Scientist: The target is a beta-galactosidase jelly roll domain-containing protein from a marine sediment metagenome: MDEIGTWTNQKESLLFLSFKDHTNYNLDITMMSLYTPEIDQTVEIFLNGNNIGKFTLDSPEQKKYTLTIPKELLIEEYNILKFKFKYLISPIQLGINNDNRNLAVYFSKIDFYK

The starting minibinder is: MERIIYNEDKGLSIYWVDYTDNGYPIVEISDEDGESFYMYAYVNEEGVLVIWAGADPDEPIAVSSNEEDEELLEELAELVIPVLRALGYI

Modelled complex:
Amino acid sequence: MDEIGTWTNQKESLLFLSFKDHTNYNLDITMMSLYTPEIDQTVEIFLNGNNIGKFTLDSPEQKKYTLTIPKELLIEEYNILKFKFKYLISPIQLGINNDNRNLAVYFSKIDFYK
Amino acid sequence: MERIIYNEDKGLSIYWVDYTDNGYPIVEISDEDGESFYMYAYVNEEGVLVIWAGADPDEPIAVSSNEEDEELLEELAELVIPVLRALGYI
């Protein structure tokens, strides 16, 4: 069963995480943007303030992006995983439909695994 | 809805709402002005606790935030999660 995802509507989004084990983890992010050929959307990913990855969304397709969560960056209590987006844009600005929400990316799935 | 936490210093009431269709706890956090939002928590198969917030209980996968929301959400997670664990919700 496919999960229904959501659009982000700010320049930043975050998750709070607590990890059971002090080990490296992998992170899969399945996402897409409102594609425009003029400028690519980017997603920078920070763990506890440390940049751990940057992805360029350069096509209209939803894709899965993978990165490593280094164990040396993990803290015992809550970890902050932050996503930073280059820009917001609305479907109405792109001429797609009448939706006037200012959006960054659509997250369909976010998976943490060892 | 059952109020599970009242924080007088912040003027916040936290209510138990329900579980998502996938079995994840939902709480509602309300301030004195009637503004509210939802916080979600789950533990995946690898034992990772994931916490997020959103305005719509039907679409709770990822949260948009600004700097004010980030600080508030962190404080709320520190307040809420130990209570949810003590009550057996997570």

Colleague: Every structure and binding outcome here comes from a model, and none is measured.

Scientist: What do I61→N and V63→I do to the binder?

Colleague: The predicted effect is positive, and this mutant becomes the reference. Loop residue 61, once only grazing the target, hydrogen-bonds through its backbone to target T6. Position 63 trades a backbone bond to target S13 for packing against T6, S13 and F107. Either change could be responsible.

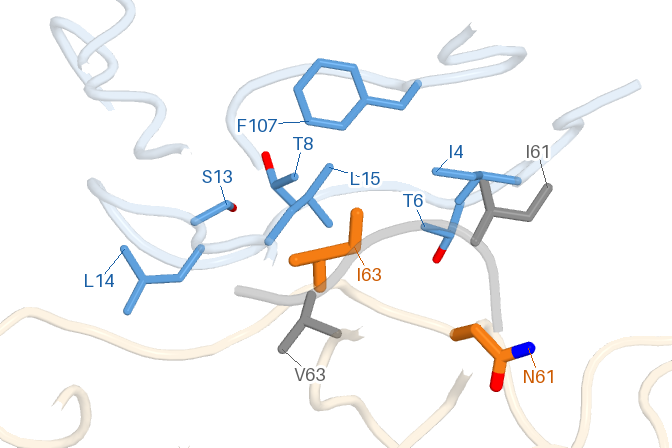
I61→N and V63→I near target T6, S13 and F107, with old side chains gray, new ones orange and target residues blue. The close-ups each come from a single predicted structure, whose polar contacts are dashed; the text counts only contacts that most of the models share.

Scientist: And Y24→W, I51→T and E67→V?

Colleague: That mutant ranks far worse, with no reliable pose. In the reference, binder I51 pairs its backbone with target F16 and packs against F16 and Y78, while Y24 and E67 hydrogen-bond to target E3 and E12. Polar threonine may suit that aromatic patch poorly.

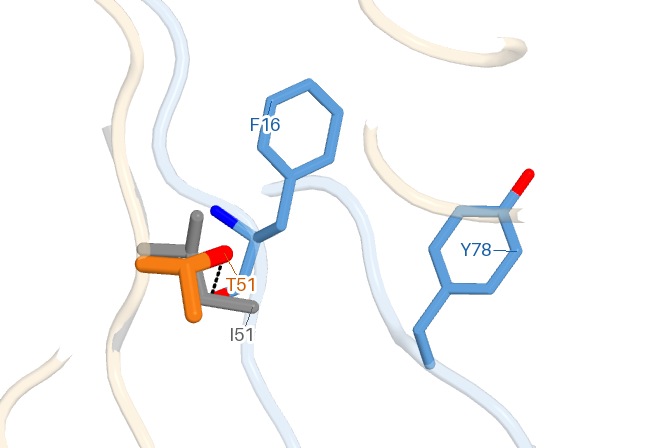
I51→T beside target F16 and Y78.

Scientist: What about W16→D, Y19→E and A77→V?

Colleague: It is predicted to bind far better and becomes the reference, keeping the earlier changes. Binder positions 16 and 19 have no lasting target contact before or after. In the helix, A77 hardly reaches target Y78, whereas valine packs against F16 and Y78. Filling that hydrophobic gap is a plausible explanation, though the changes are not separated.

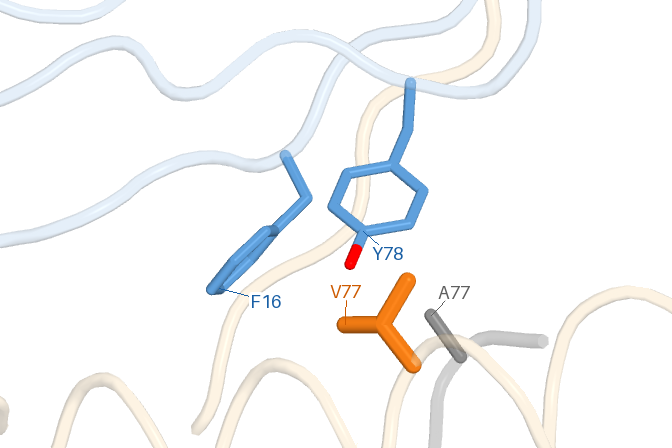
A77→V beside target F16 and Y78.

Scientist: How do E46→R and I51→T fare?

Colleague: Far worse in the ranking. Binder loop residue 46 still lies against target Y113, and T51 keeps the strand pairing, adding a bond to target F16's backbone. Binder L49 and E74 lose packing. Both I51→T mutants fall sharply, but neither isolates that change.

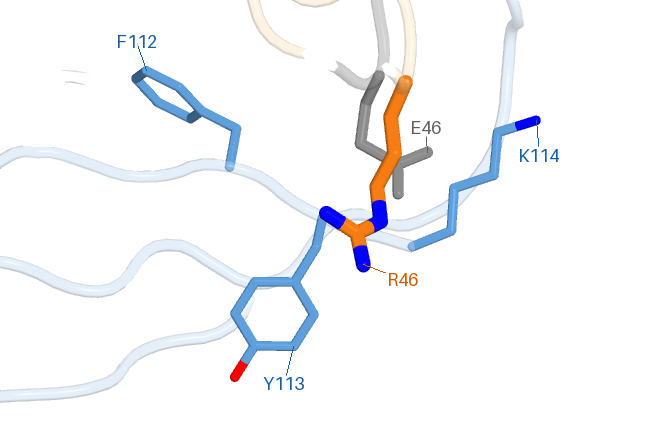
E46→R near target F112, Y113 and K114.

Scientist: What happens with E70→N and L73→I in the helix?

Colleague: The predicted effect is negative. Binder N70 still touches target L14 and gains a hydrogen bond to E12, but gives up the salt bridge to K82. Position 73 stays against target F16, so the lost charge pair is the likelier cost.

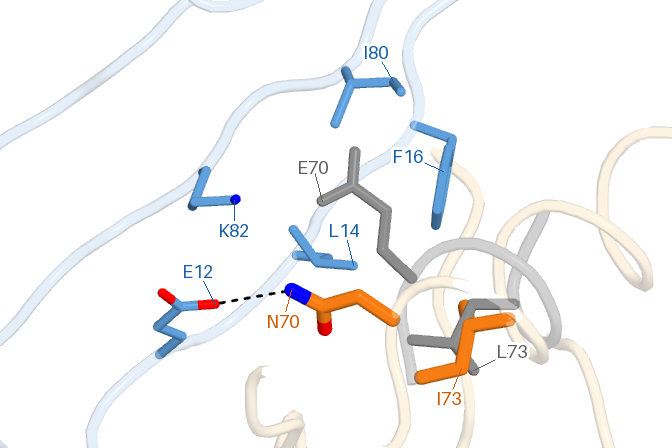
E70→N and L73→I near target E12, L14, F16 and K82.

Scientist: And V48→W, E67→R and E70→V?

Colleague: This ranks far worse, and the pose shifts. Binder V48 nestles against target F19, Y25 and F112; tryptophan, perhaps too bulky there, lies along F16, L17, S18 and Y78 instead. It takes over binder L49's backbone pairing with S18. R67 loses the bond to target E12, and V70 the salt bridge.

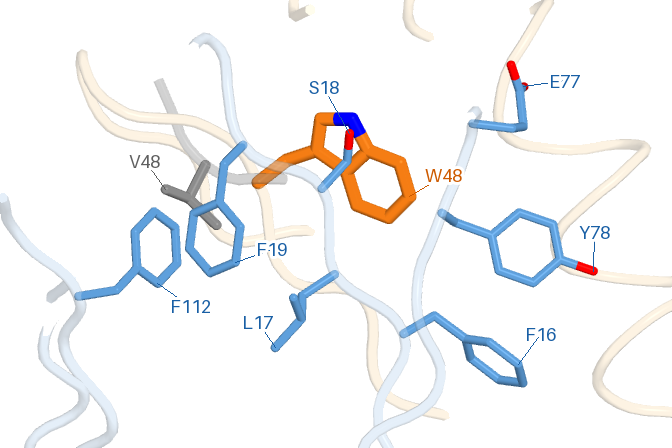
V48→W near target F16, L17, S18, F19, Y78 and F112.

Scientist: What about N66→L and E74→Y?

Colleague: Predicted binding is worse. Binder position 66 goes from marginal contact to nothing steady. E74 hydrogen-bonds to target Y78 and packs against Y78 and I80; tyrosine contacts F16 and I80 instead. Losing Y78 may outweigh the new aromatic packing.

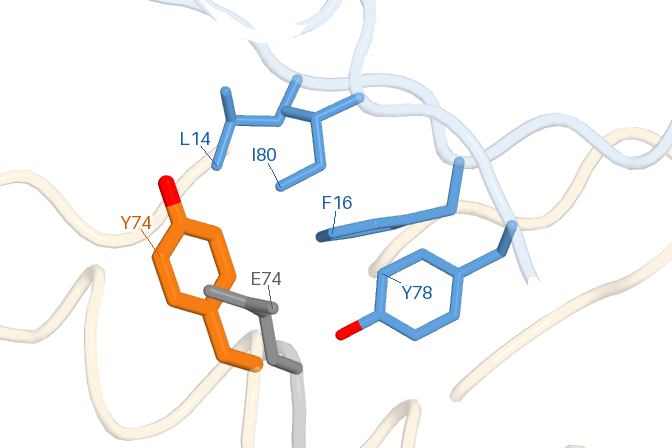
E74→Y near target F16, Y78 and I80.

Scientist: How about N22→F and E46→D?

Colleague: The mutant ranks worse. Binder position 22 stays out of steady contact, while D46 keeps target Y113 and adds a hydrogen bond to K114's backbone. The contacts do not explain the drop.

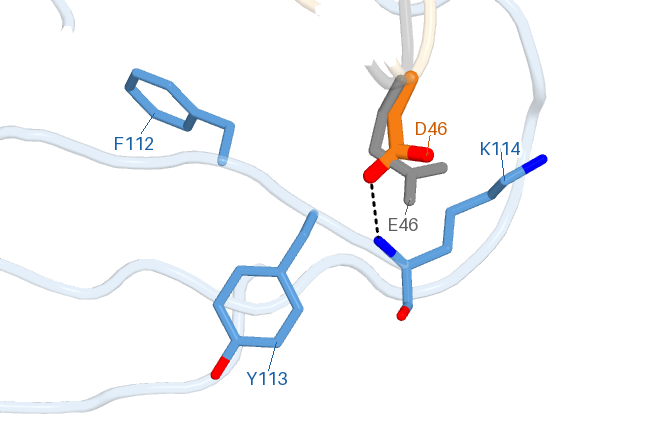
E46→D near target F112, Y113 and K114.

Scientist: And N22→Q, E67→K and I81→A?

Colleague: The predicted effect is strongly negative. Q22 stays clear of the target. Lysine removes binder E67's like-charge pairing with target E12, but the backbone bond there goes too. A81 still touches target Y78, while binder E74 and E78 lose their hydrogen bonds to it. The smaller alanine may loosen the helix's hold.

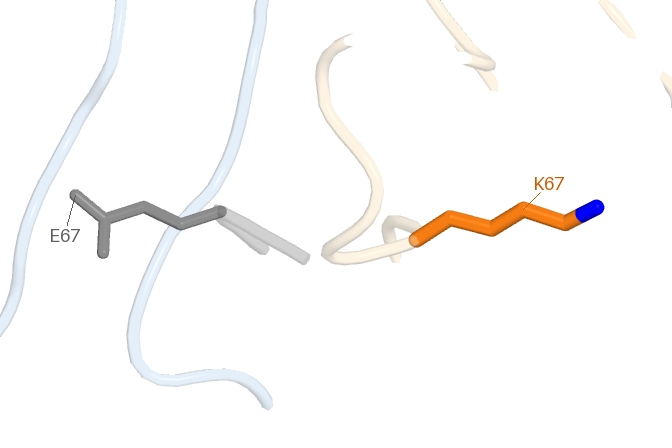
E67→K, with the old binder overlaid on the new pose and no target residue near enough to draw.

Scientist: What do Y42→N, E46→R and L49→F give?

Colleague: A far worse ranking, although binder R46 forms salt bridges with target D2 and D111, and F49 keeps its contacts with S18. N42 loses the tyrosine's packing on target D2 and its bond to I110's backbone. No single cause stands out.

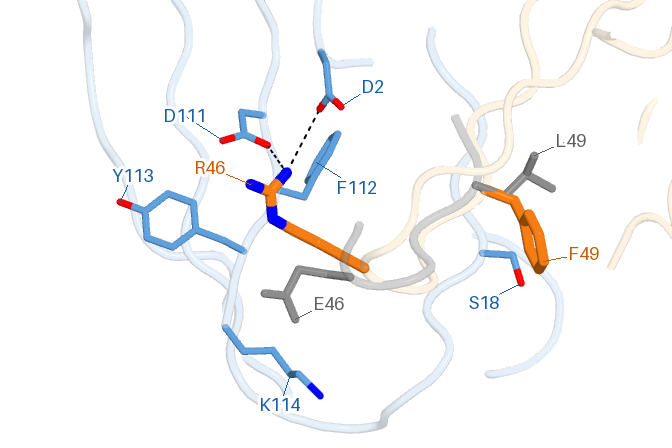
E46→R and L49→F near target D2, S18, D111 and Y113.

Scientist: And Y24→W with Y42→L?

Colleague: It ranks about the same, so the reference stays. Binder position 24 makes no steady contact either way. L42 exchanges target D2 and I110 for packing against M1. The tyrosine's hydrogen bond thus seems dispensable, at least with a hydrophobic replacement.

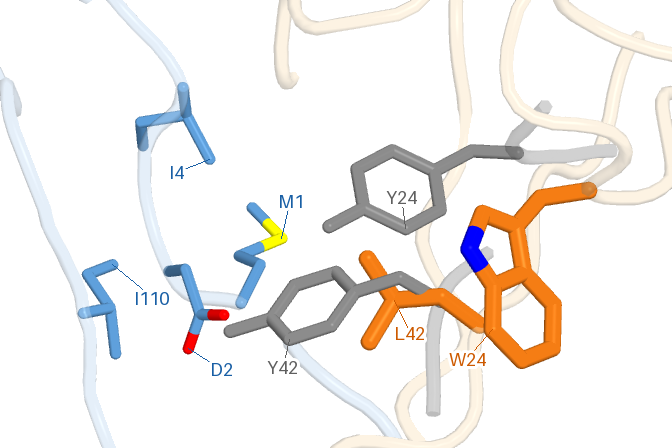
Y42→L and Y24→W, with target M1, D2, I4 and I110.

Scientist: What about N22→F and I63→M?

Colleague: That is predicted to bind worse. Binder residue 63 leaves target T6 for L15 and F107, and flexible methionine may fit less snugly than branched isoleucine. F22 has no steady contact, but both mutants carrying it rank worse, so it may contribute.

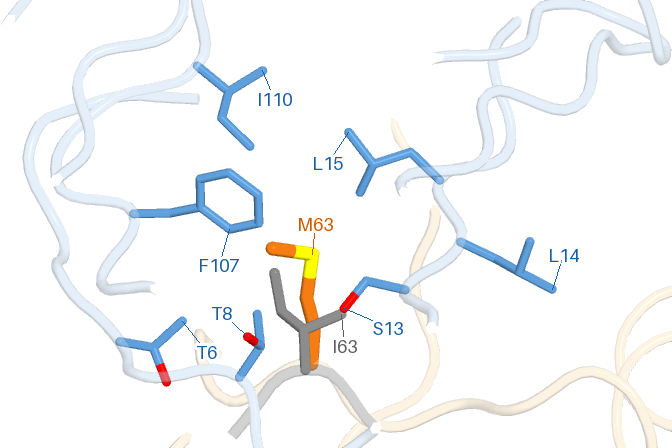
I63→M near target T6, L15 and F107.

Scientist: How do G47→Y and E78→L compare?

Colleague: They rank worse. Binder Y47 adds packing against target K20, while binder L78 still touches target Y78 but cannot hydrogen-bond through its side chain. That loss may matter, or the strand may need glycine's backbone freedom.

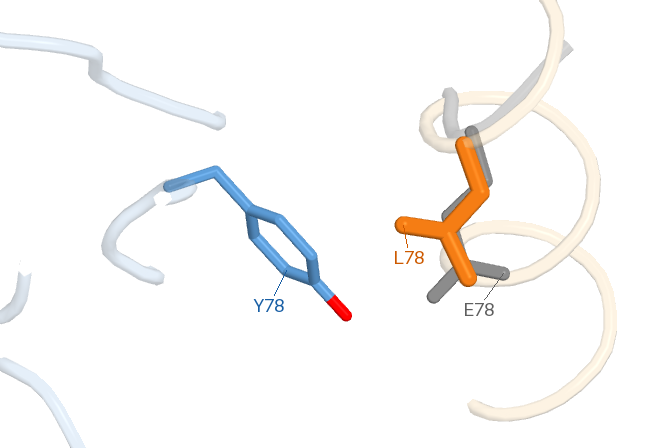
E78→L beside target Y78.

Scientist: And E46→R, S65→G and E74→L?

Colleague: The predicted effect is negative. Binder R46 stays against target Y113. G65 loses serine's packing and hydrogen bond with target L14. L74 contacts target F16, Y78 and I80 but drops the bond to Y78. As with tyrosine there, hydrophobic contact apparently fails to compensate, though the other changes cloud this.

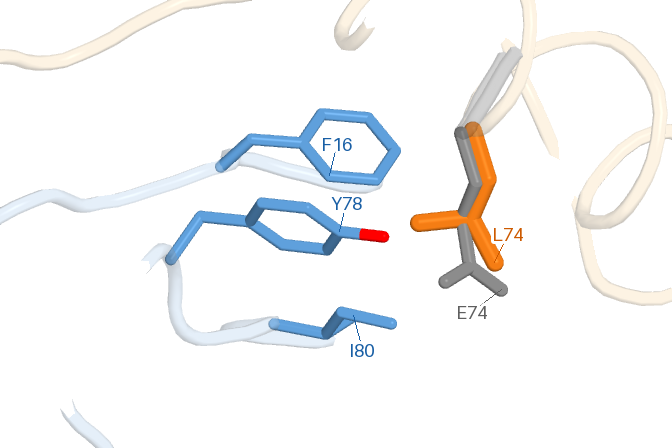
E74→L near target F16, Y78 and I80.

Scientist: What happens with Y24→H, L49→N and S65→F?

Colleague: Predicted binding is far worse. Binder H24 has no steady contact, and N49 keeps its pairing and packing with target S18. F65 packs against target S13 and L14 but loses the bond to L14's backbone, as glycine does. Asparagine's weaker preference for strands may add a cost.

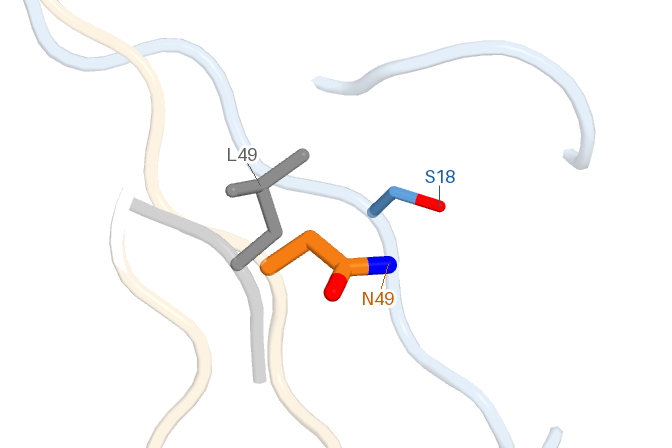
L49→N beside target S18.

Scientist: And E46→Q with E78→D?

Colleague: The ranking is essentially unchanged, so the reference stays. Binder Q46 still lies against target Y113, and D78 keeps the hydrogen bond to target Y78 without the packing. Binder E74 loses its bond and packing there, so those are apparently not essential.

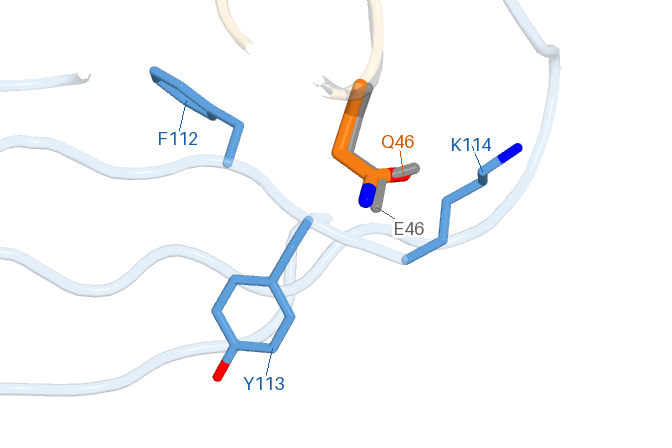
E46→Q near target F112, Y113 and K114.

Scientist: Which design is best overall?

Colleague: The one carrying W16→D, Y19→E, I61→N, V63→I and A77→V. It ranks far better than the start, with a confidently predicted interface: MERIIYNEDKGLSIYDVDETDNGYPIVEISDEDGESFYMYAYVNEEGVLVIWAGADPDEPNAISSNEEDEELLEELVELVIPVLRALGYI

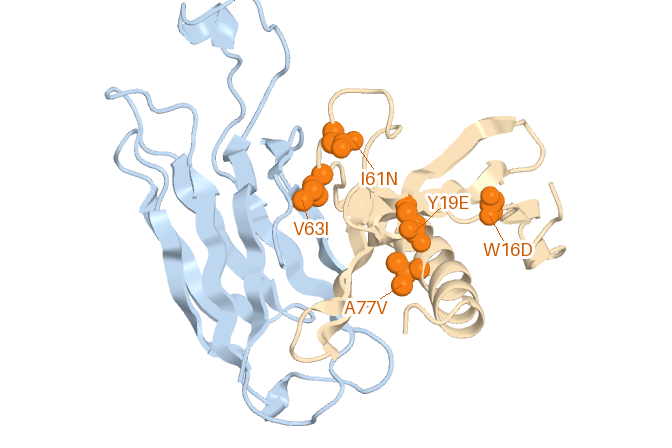
The final complex, with the target pale blue, the binder pale orange and side chains that differ from the start as orange spheres.

Scientist: What does this target want from a binder?

Colleague: The predictions favor a strand that pairs with target F16 and S18 through binder I51 and L49, with compact hydrophobic V48 and V50 against target L15, L17, F19, Y25 and F112. Alongside, binder L73, V77 and I81 cover target F16 and Y78.

Around that core, they favor binder N61 and I63 at target T6, S65 bonding to target L14, E67 beside target E12, E70 pairing with target K82, and an acidic residue 78 bonding to target Y78. Binder positions 42 and 46 appear to tolerate leucine and glutamine, respectively.

They disfavor mutants with bulk at binder 48, threonine at 51, arginine at 46, replacements at 65, 67 or 70, or hydrophobic residues at 74 or 78. These changes all come in combinations, so each individual preference remains an inference.